The target was a probable nicotinate-nucleotide adenylyltransferase from Clostridium, of an enzyme family involved in NAD synthesis. The site comprised a long loop, the helix following it, a neighboring helix and turn, and the C-terminal end.

Target sequence: MTNKAILGGTFDPIHNAHINVAYEALEKFNLEEIIFIPAGNPPHKINLKKTPAHIRYEMVKLAIEKEKRFSISDFEIKAKGLSYTYKTLKYFKEKEPETNWYFITGEDCLSYLEHWKHIDKVFDMCNFVIFSRKGFKEKEEIIKKKKHILDKYGNKILFMDTSILDISSTKIRNRVKEGKEISFYLPDKVYKFIFENNLYK

Starting minibinder, 81 residues: QIDLEDYDEKDFIKAILLAMKAQLAWMRPNDKKYKKRLKKFQKEFNKAAKKYGFSLEEALQVHEDLEGELWFKYKDKVMKQ

Modelled complex:
């Protein structure tokens, strides 16, 4: 049986914390492949003040090019209509029905998980994985949401403790605006791409 | 979901390309180009929507449905702007 995962995100830009989670997941779940899926635009809203989808796609492609177990999909960028996780999972499950799929997301989704379209069908199509920060004390609100979700969906969720690098896309974008160093937060080719194209200034 | 099958995609391409060019001008940044391209985008978007009697929501749906493919098709031209 083939084990594969989907790692979705905006990736604006992709950074070393994303790569760390991907490698941790490869090892913990014996995955043959992780498919990075850059998010498309939010539905029913034109927002011209955001990084174009193909630029985010190109940075992910550069970040993962040396790892043959990582791949990229433009499915969410090219998808018509509303974009949500069920639609993405259905596409990949139908394309590879014999693959054992993992869907990997961060703890922040717990606040919105029960509002996801077709959440029960999402659980039927994949091993739903939530990663959390090991060694950090959780906020009380997060603990309550986690308990509520575990009471309702607990036997359908796999939790993954990982060493989370304190890196965010927002921090990187802000540092570029301020003229500060970012090279240690990103794969070298992503850093070069950002610098050569004057992105985020 | 609204069914918008009775329209010609070509009527929206000019507006979508202007939106793409405006996004790029915003992030490099070039405020003068952004404002100019935004104004042209709004004009072409409204023109296309009016041709078909589309509401704002319907026209936005068409724009978003086409944008993904158009980015990959026109990426080299848009990035040179």
């Amino acid at each position: 049986m083939t084990n594969k995962a989907i790692l979705g995100g905006t990736f604006d830009p992709i950074h070393n914390a994303h790569i760390n989670v991907a490698y941790e997941a490869l090892e913990k779940f014996n995955l043959e492949e992780i498919i990075f899926i850059p998010a498309g635009n939010p539905p029913h809203k034109i927002n011209l003040k955001k990084t174009p989808a193909h630029i985010r796609y190109e940075m992910v492609k550069l970040a993962i090019e040396k790892e043959k177990r990582f791949s990229i999909s433009d499915f969410e960028i090219k998808a018509k209509g509303l974009s949500y996780t069920y639609k993405t999972l259905k596409y990949f499950k139908e394309k590879e029905p014999e693959t054992n799929w993992y869907f990997i997301t961060g703890e922040d989704c717990l606040s919105y998980l029960e509002h996801w379209k077709h959440i029960d069908k999402v659980f039927d199509m994949c091993n739903f994985v939530i990663f959390s920060r090991k060694g950090f004390k959780e906020k009380e609100e997060i603990i309550k949401k986690k308990k509520h979700i575990l009471d309702k969906y607990g036997n359908k969720i796999l939790f993954m403790d990982t060493s989370i690098l304190d890196i965010s896309s927002t921090k990187i974008r802000n540092r570029v605006k301020e003229g500060k160093e970012i090279s240690f937060y990103l794969p070298d080719k992503v850093y070069k791409f950002i610098f050569e194209n004057n992105l985020y200034k | 979901q609204i069914d918008l099958e009775d329209y010609d995609e070509k009527d929206f391409i000019k507006a979508i390309l202007l939106a793409m060019k405006a996004q790029l001008a915003w992030m490099r940044p070039n405020d003068k180009k952004y404002k100019k391209r935004l104004k042209k985008f709004q004009k072409e978007f409204n023109k296309a929507a009016k041709k078909y009697g589309f509401s704002l929501e319907e026209a936005l749906q068409v724009h978003e449905d086409l944008e993904g493919e158009l980015w990959f098709k026109y990426k080299d031209k848009v990035m040179k702007q």

All structures, and all verdicts on binding, were computed rather than measured.

Initially, binder helix 1 lay against target Leu48 to Pro52 and the C-terminus, helix 2 met target Ile46, Leu48 and Lys49, and helix 3 ran from the long loop toward target His54 and Lys78. Each variant added mutations to the current lead, the best binder so far.

P29Y, L38R and E69D weakened predicted binding. No reliable pose emerged, but the shorter aspartate may have compromised the salt bridge between binder Glu69 and target Lys78.

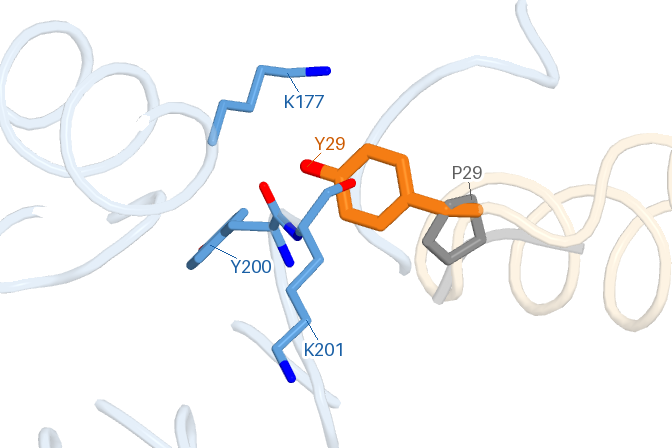
P29Y is overlaid on the earlier pose near target Tyr200 and Lys201, with the old side chain gray, the new orange and target residues blue. In every panel, a dashed line is a polar contact in that particular model; the text goes by what most predictions agree on, which may be fewer bonds.

With Q23Y, M27Y and W71I, predicted affinity fell sharply. All three original residues had touched target Pro52, and binder Met27 also reached target Leu199 and Tyr200. The new placement was uncertain, though two rigid tyrosines may have crowded a surface suited to flexible side chains.

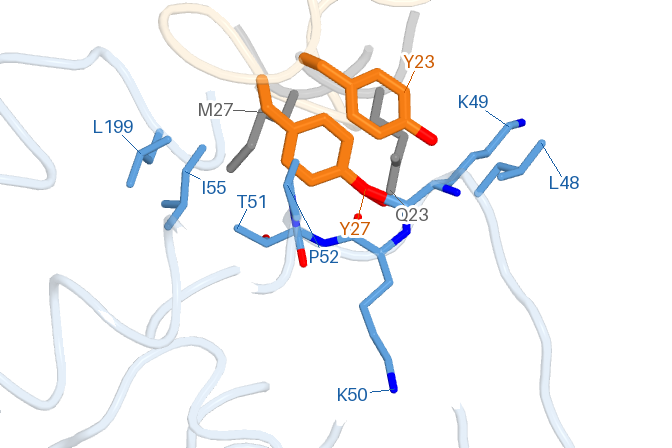
M27Y and Q23Y are shown beside target Leu48 to Pro52.

L60T, E64L and W71E made predicted binding much stronger, and this variant became the current lead. Binder Leu64 traded glutamate's backbone hydrogen bonds for packing along target Pro43 to Ile46, while binder Thr60 touched target Lys45 as well as Ile46. Binder Glu71 hydrogen-bonded to the backbone of target Ala53 and His54, near where tryptophan had only packed. These residues begin a helix, whose exposed amide groups generally welcome a carboxylate. No mutation was tested alone, so the credit cannot be divided.

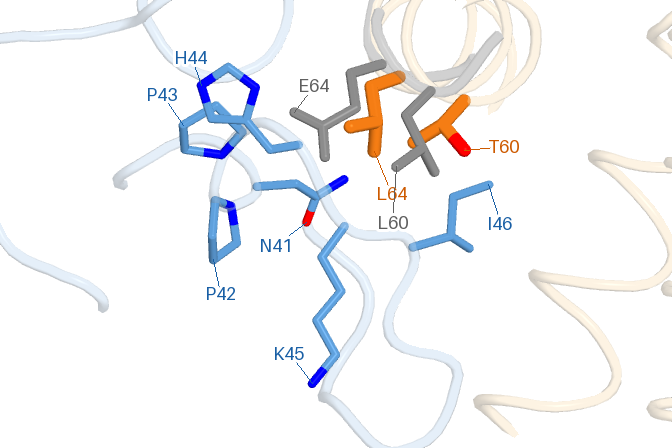
E64L and L60T appear against target Asn41 to Ile46.

The combination of M27E, D65P and E67Y was computed to be highly unfavorable. No dependable pose resulted. Plausibly, glutamate put charge where binder Met27 had rested on target Leu199 and Tyr200, and proline disturbed binder helix 3.

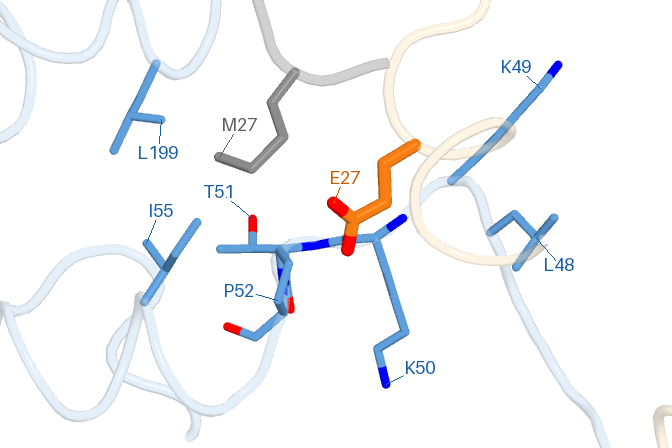
M27E is overlaid on the earlier pose near target Thr51 and Leu199.

A22Q, W26Y and E71F scored far below the current lead. The complex could not be modelled confidently, but a phenylalanine side chain cannot supply the hydrogen bonds binder Glu71 had made to target Ala53 and His54.

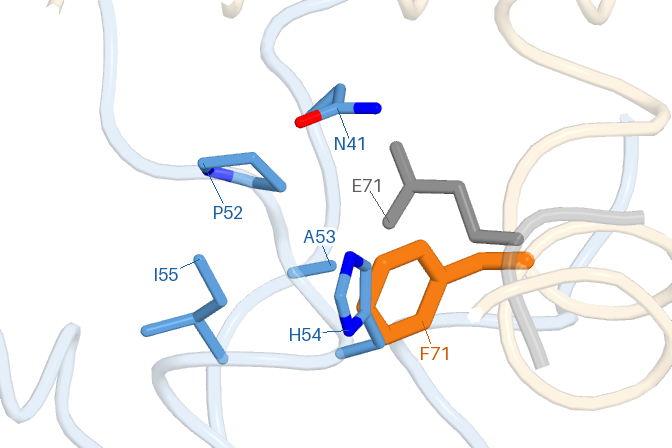
E71F is superimposed on the earlier pose beside target Ala53 and His54.

For L38F, E71Y and F72W, predicted affinity decreased greatly. Binder Tyr71 lay on target Pro52 without the backbone hydrogen bonds. Binder Trp72 kept target Tyr57 and Lys78 but lost His54, Asp74 and Ile77, and the salt bridge from binder Glu69 disappeared. The larger rings apparently fitted poorly, despite added packing on target Leu48.

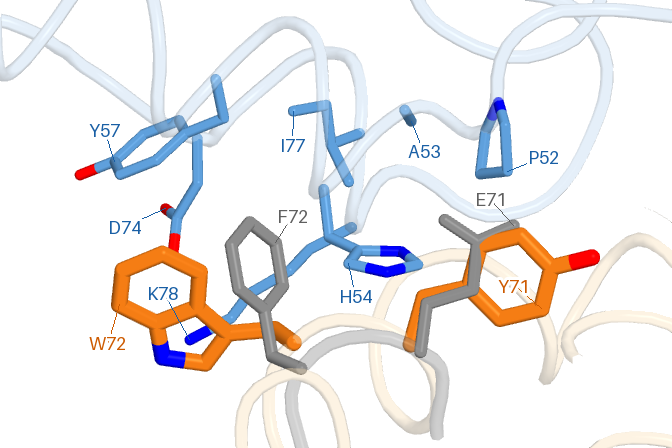
F72W and E71Y are shown with target Pro52, His54, Tyr57 and Lys78.

F41L, E69Y and K75Y gave much weaker predicted binding. The pose was unresolved, but the variant removed both the charge paired with target Lys78 and the ring covering target Ile46 and Leu48, either of which could have mattered.

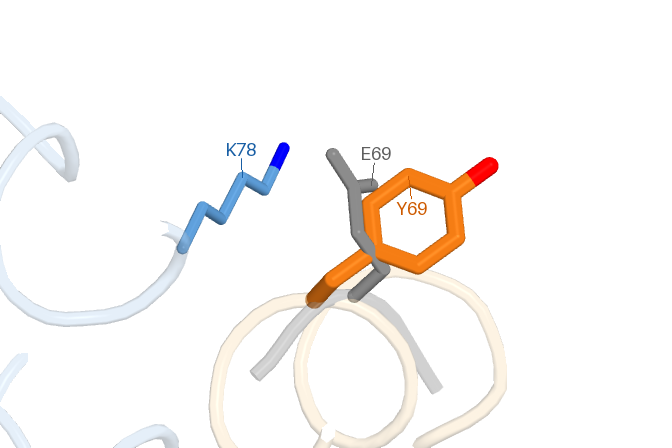
E69Y is overlaid on the earlier pose beside target Lys78.

L4S, Q23W and G68F were computed to be strongly unfavorable. Binder Gly68 had just grazed target Ile77 and Lys78, and binder Gln23 had sat against target Leu48 and Pro52. Large rings may not have fitted there, although no trustworthy pose showed this.

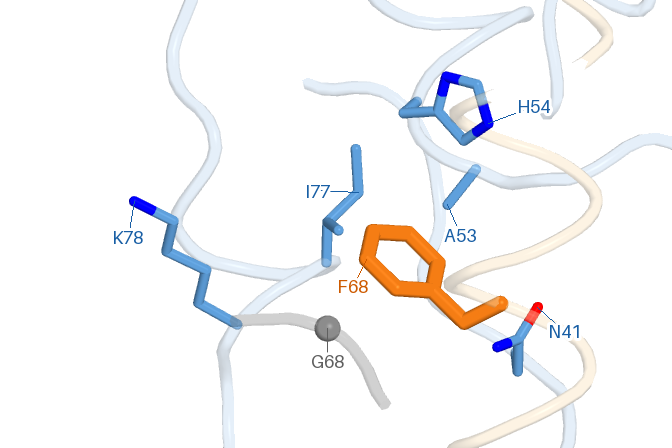
G68F is placed on the earlier pose near target Ile77 and Lys78.

The variant carrying L24I, F45W and E69D scored far below the current lead. It had no convincing placement. E69D had now appeared in two losing variants, suggesting that target Lys78 required glutamate's reach, though the accompanying mutations could also explain both results.

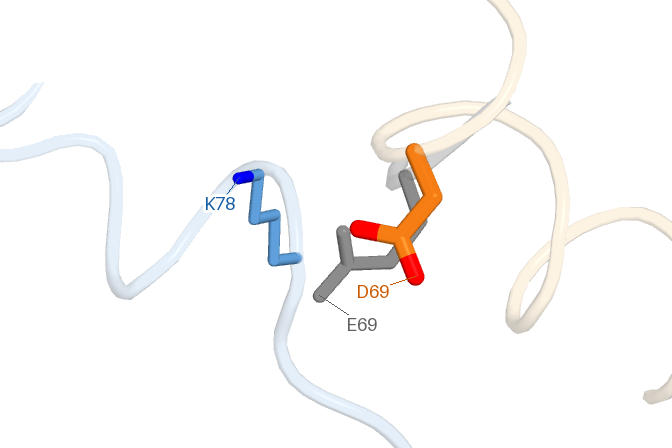
E69D is shown with target Lys78.

P29G, F45L and H63Q increased predicted affinity and were carried forward. Binder Gly29 and Leu45 only brushed target Lys201 and Ile46, respectively, while binder Gln63 kept histidine's contact with target Ile46. Elsewhere, binder Leu38 settled onto target Leu48, and binder Gln23 lost a hydrogen bond to target Asn47. These mostly lighter contacts do not readily explain the gain.

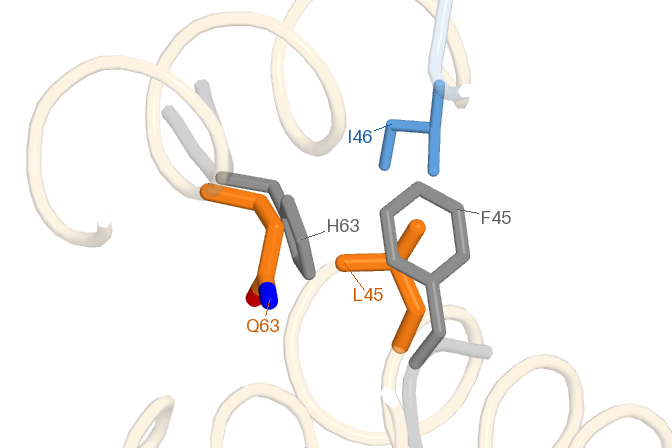
H63Q and F45L appear beside target Ile46.

Predicted binding was far weaker with Q23V, W26Q and M27Q. The original residues had together covered target Leu48 to Pro52, Leu199 and Tyr200. No reliable pose remained, perhaps because binder helix 1 had given up so much packing surface.

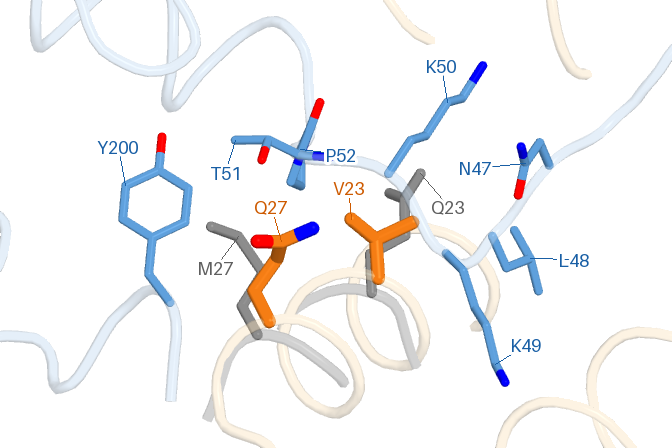
M27Q and Q23V are overlaid on the earlier pose along target Asn47 to Pro52.

L45F, D65E and G68L lowered predicted affinity. Binder Leu68 reached target Asn41 and Ile77, but binder Glu65 lost aspartate's contacts with target Lys80 and Gly81, and binder Phe45 found no consistent partner. Binder Thr60 and Leu64 also left target Ile46, suggesting that added bulk had shifted helix 3.

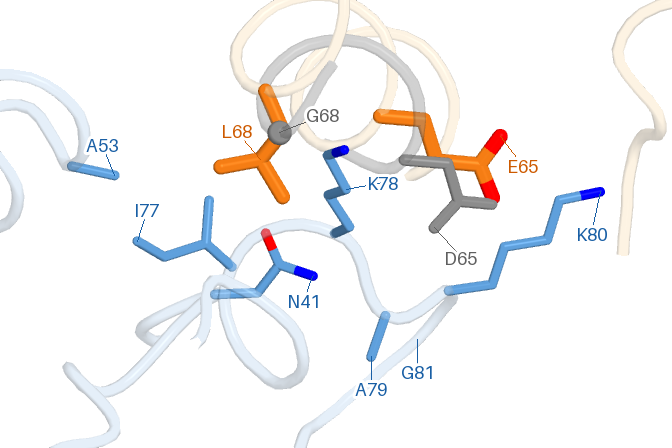
G68L and D65E are shown with target Asn41 and Ile77 to Gly81.

Together, R28T, L38E and E57G were computed to be very unfavorable. Binder Arg28 had engaged target Asn197 and Asn198, and binder Leu38 had leaned on target Leu48. The new pose was uncertain, but charge beside that leucine and a helix-loosening glycine were both plausible costs.

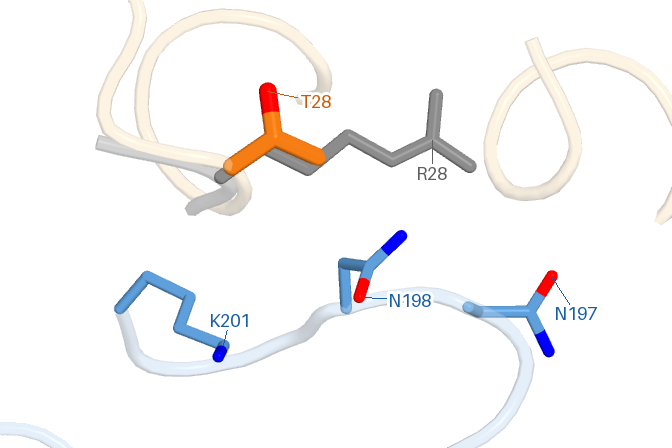
R28T is superimposed on the earlier pose near target Asn197 and Asn198.

A22L, R28N and L64I sharply reduced predicted affinity. The binder adopted a different pose, with its Asn28 at target Lys117 and its Leu22 on target Pro43. Binder Ile64 merely skimmed the loop, but the rearrangement prevented blaming its branched shape alone.

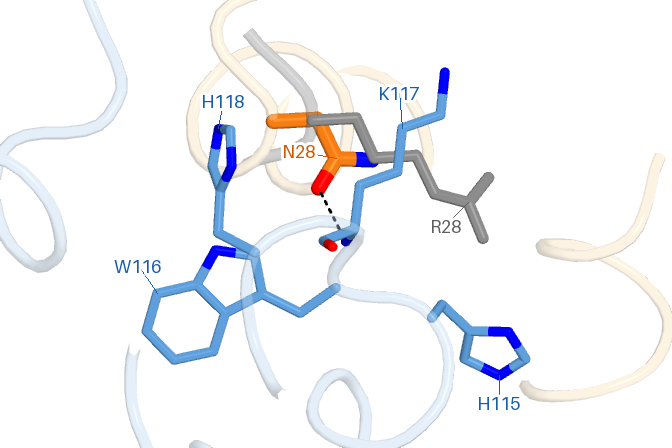
R28N is shown near target Lys117, with the old binder laid onto the new pose.

Y34F, Q63H and E67L scored above the current lead and replaced it. Binder Phe34 kept target Leu48 and Lys49, and the restored binder His63 kept target Ile46. Binder Leu67 packed against target Asn41, which now hydrogen-bonded to binder Glu71 instead of Glu67. Binder Gln23 also regained its bond to the backbone of target Lys50. Adding packing while Asn41 retained a polar partner may have helped.

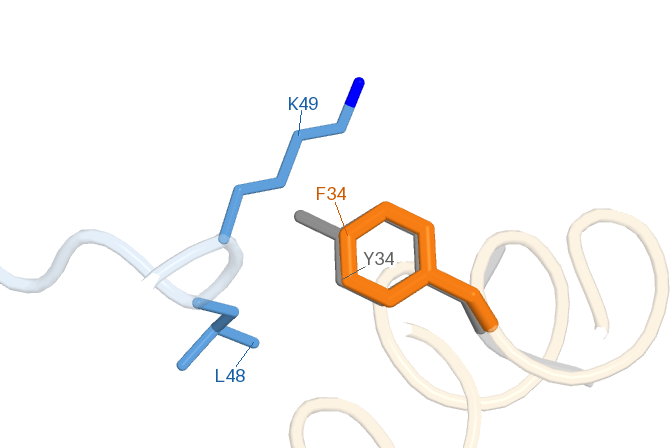
Y34F appears beside target Leu48 and Lys49.

With L64Q, E71L and M79R, predicted binding became much weaker. Binder Gln64 and Arg79 formed hydrogen bonds but packed less widely, binder Leu71 lost glutamate's hydrogen bonds, and the salt bridge to target Lys78 vanished. New polar contacts apparently could not repay those losses.

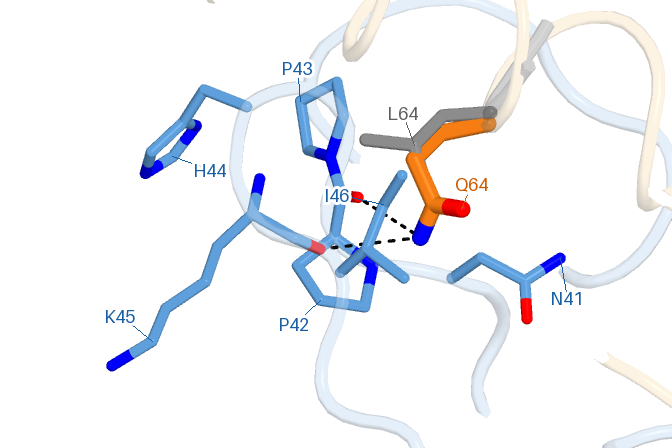
L64Q is shown against target Asn41 to Ile46.

L67E, E71M and M79F brought a large decrease in predicted affinity. No pose was dependable, but losing the hydrogen bonds of binder Glu71 was again a possible cause.

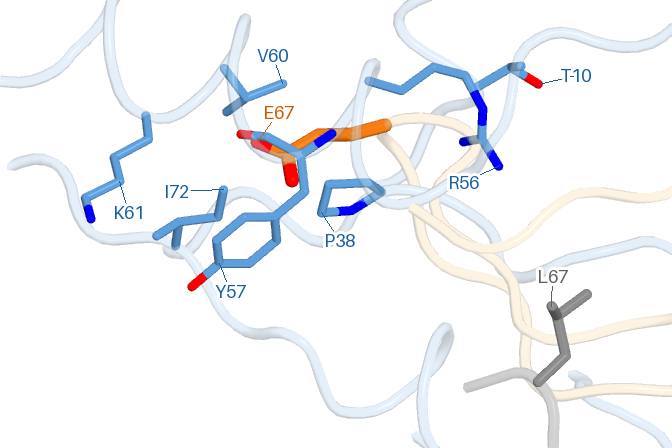
L67E is overlaid on the earlier pose, with target Pro38, Arg56 and Tyr57 among the residues drawn.

The best design overall was the variant that introduced Y34F, Q63H and E67L. It differed from the start by P29G, Y34F, F45L, L60T, E64L, E67L and W71E, with a confidently modelled interface and far stronger predicted binding.

Its sequence: QIDLEDYDEKDFIKAILLAMKAQLAWMRGNDKKFKKRLKKFQKELNKAAKKYGFSLEEATQVHLDLLGELEFKYKDKVMKQ

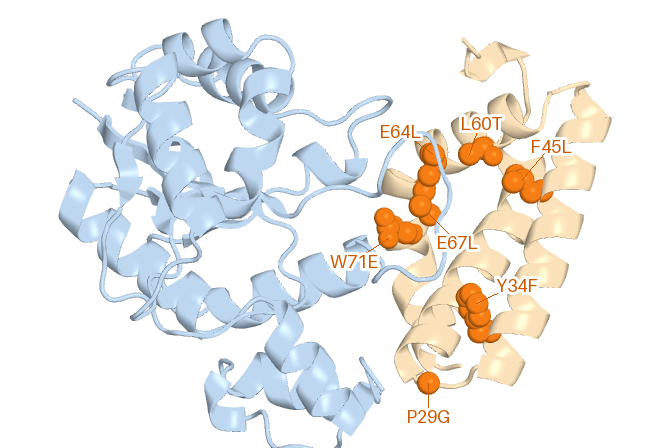
The final complex shows the target in pale blue and the binder in pale orange, with side chains changed from the start as orange spheres.

Because mutations came in groups, the preferences at single positions remain inferences. On binder helix 3, the predictions favored leucines at 64 and 67 against the target's Asn41 to Ile46 loop, supported by binder Thr60 and His63. They favored glutamate at binder 71 for the backbone of target Ala53 and His54, glutamate at binder 69 for target Lys78, and phenylalanine at binder 72 for the patch around target Tyr57 and Ile77.

Elsewhere, they favored keeping the binder's hydrogen-bonding Gln23 and Arg28, broad Trp26 and flexible, nonpolar Met27 along the target's loop and C-terminus, with the rings of binder Phe34 and Phe41 around target Leu48. They disfavored variants that put hydrophobic residues at binder 71, added bulk at 68 or 72, placed charge at 27 or 38, or gave up the salt bridge to target Lys78.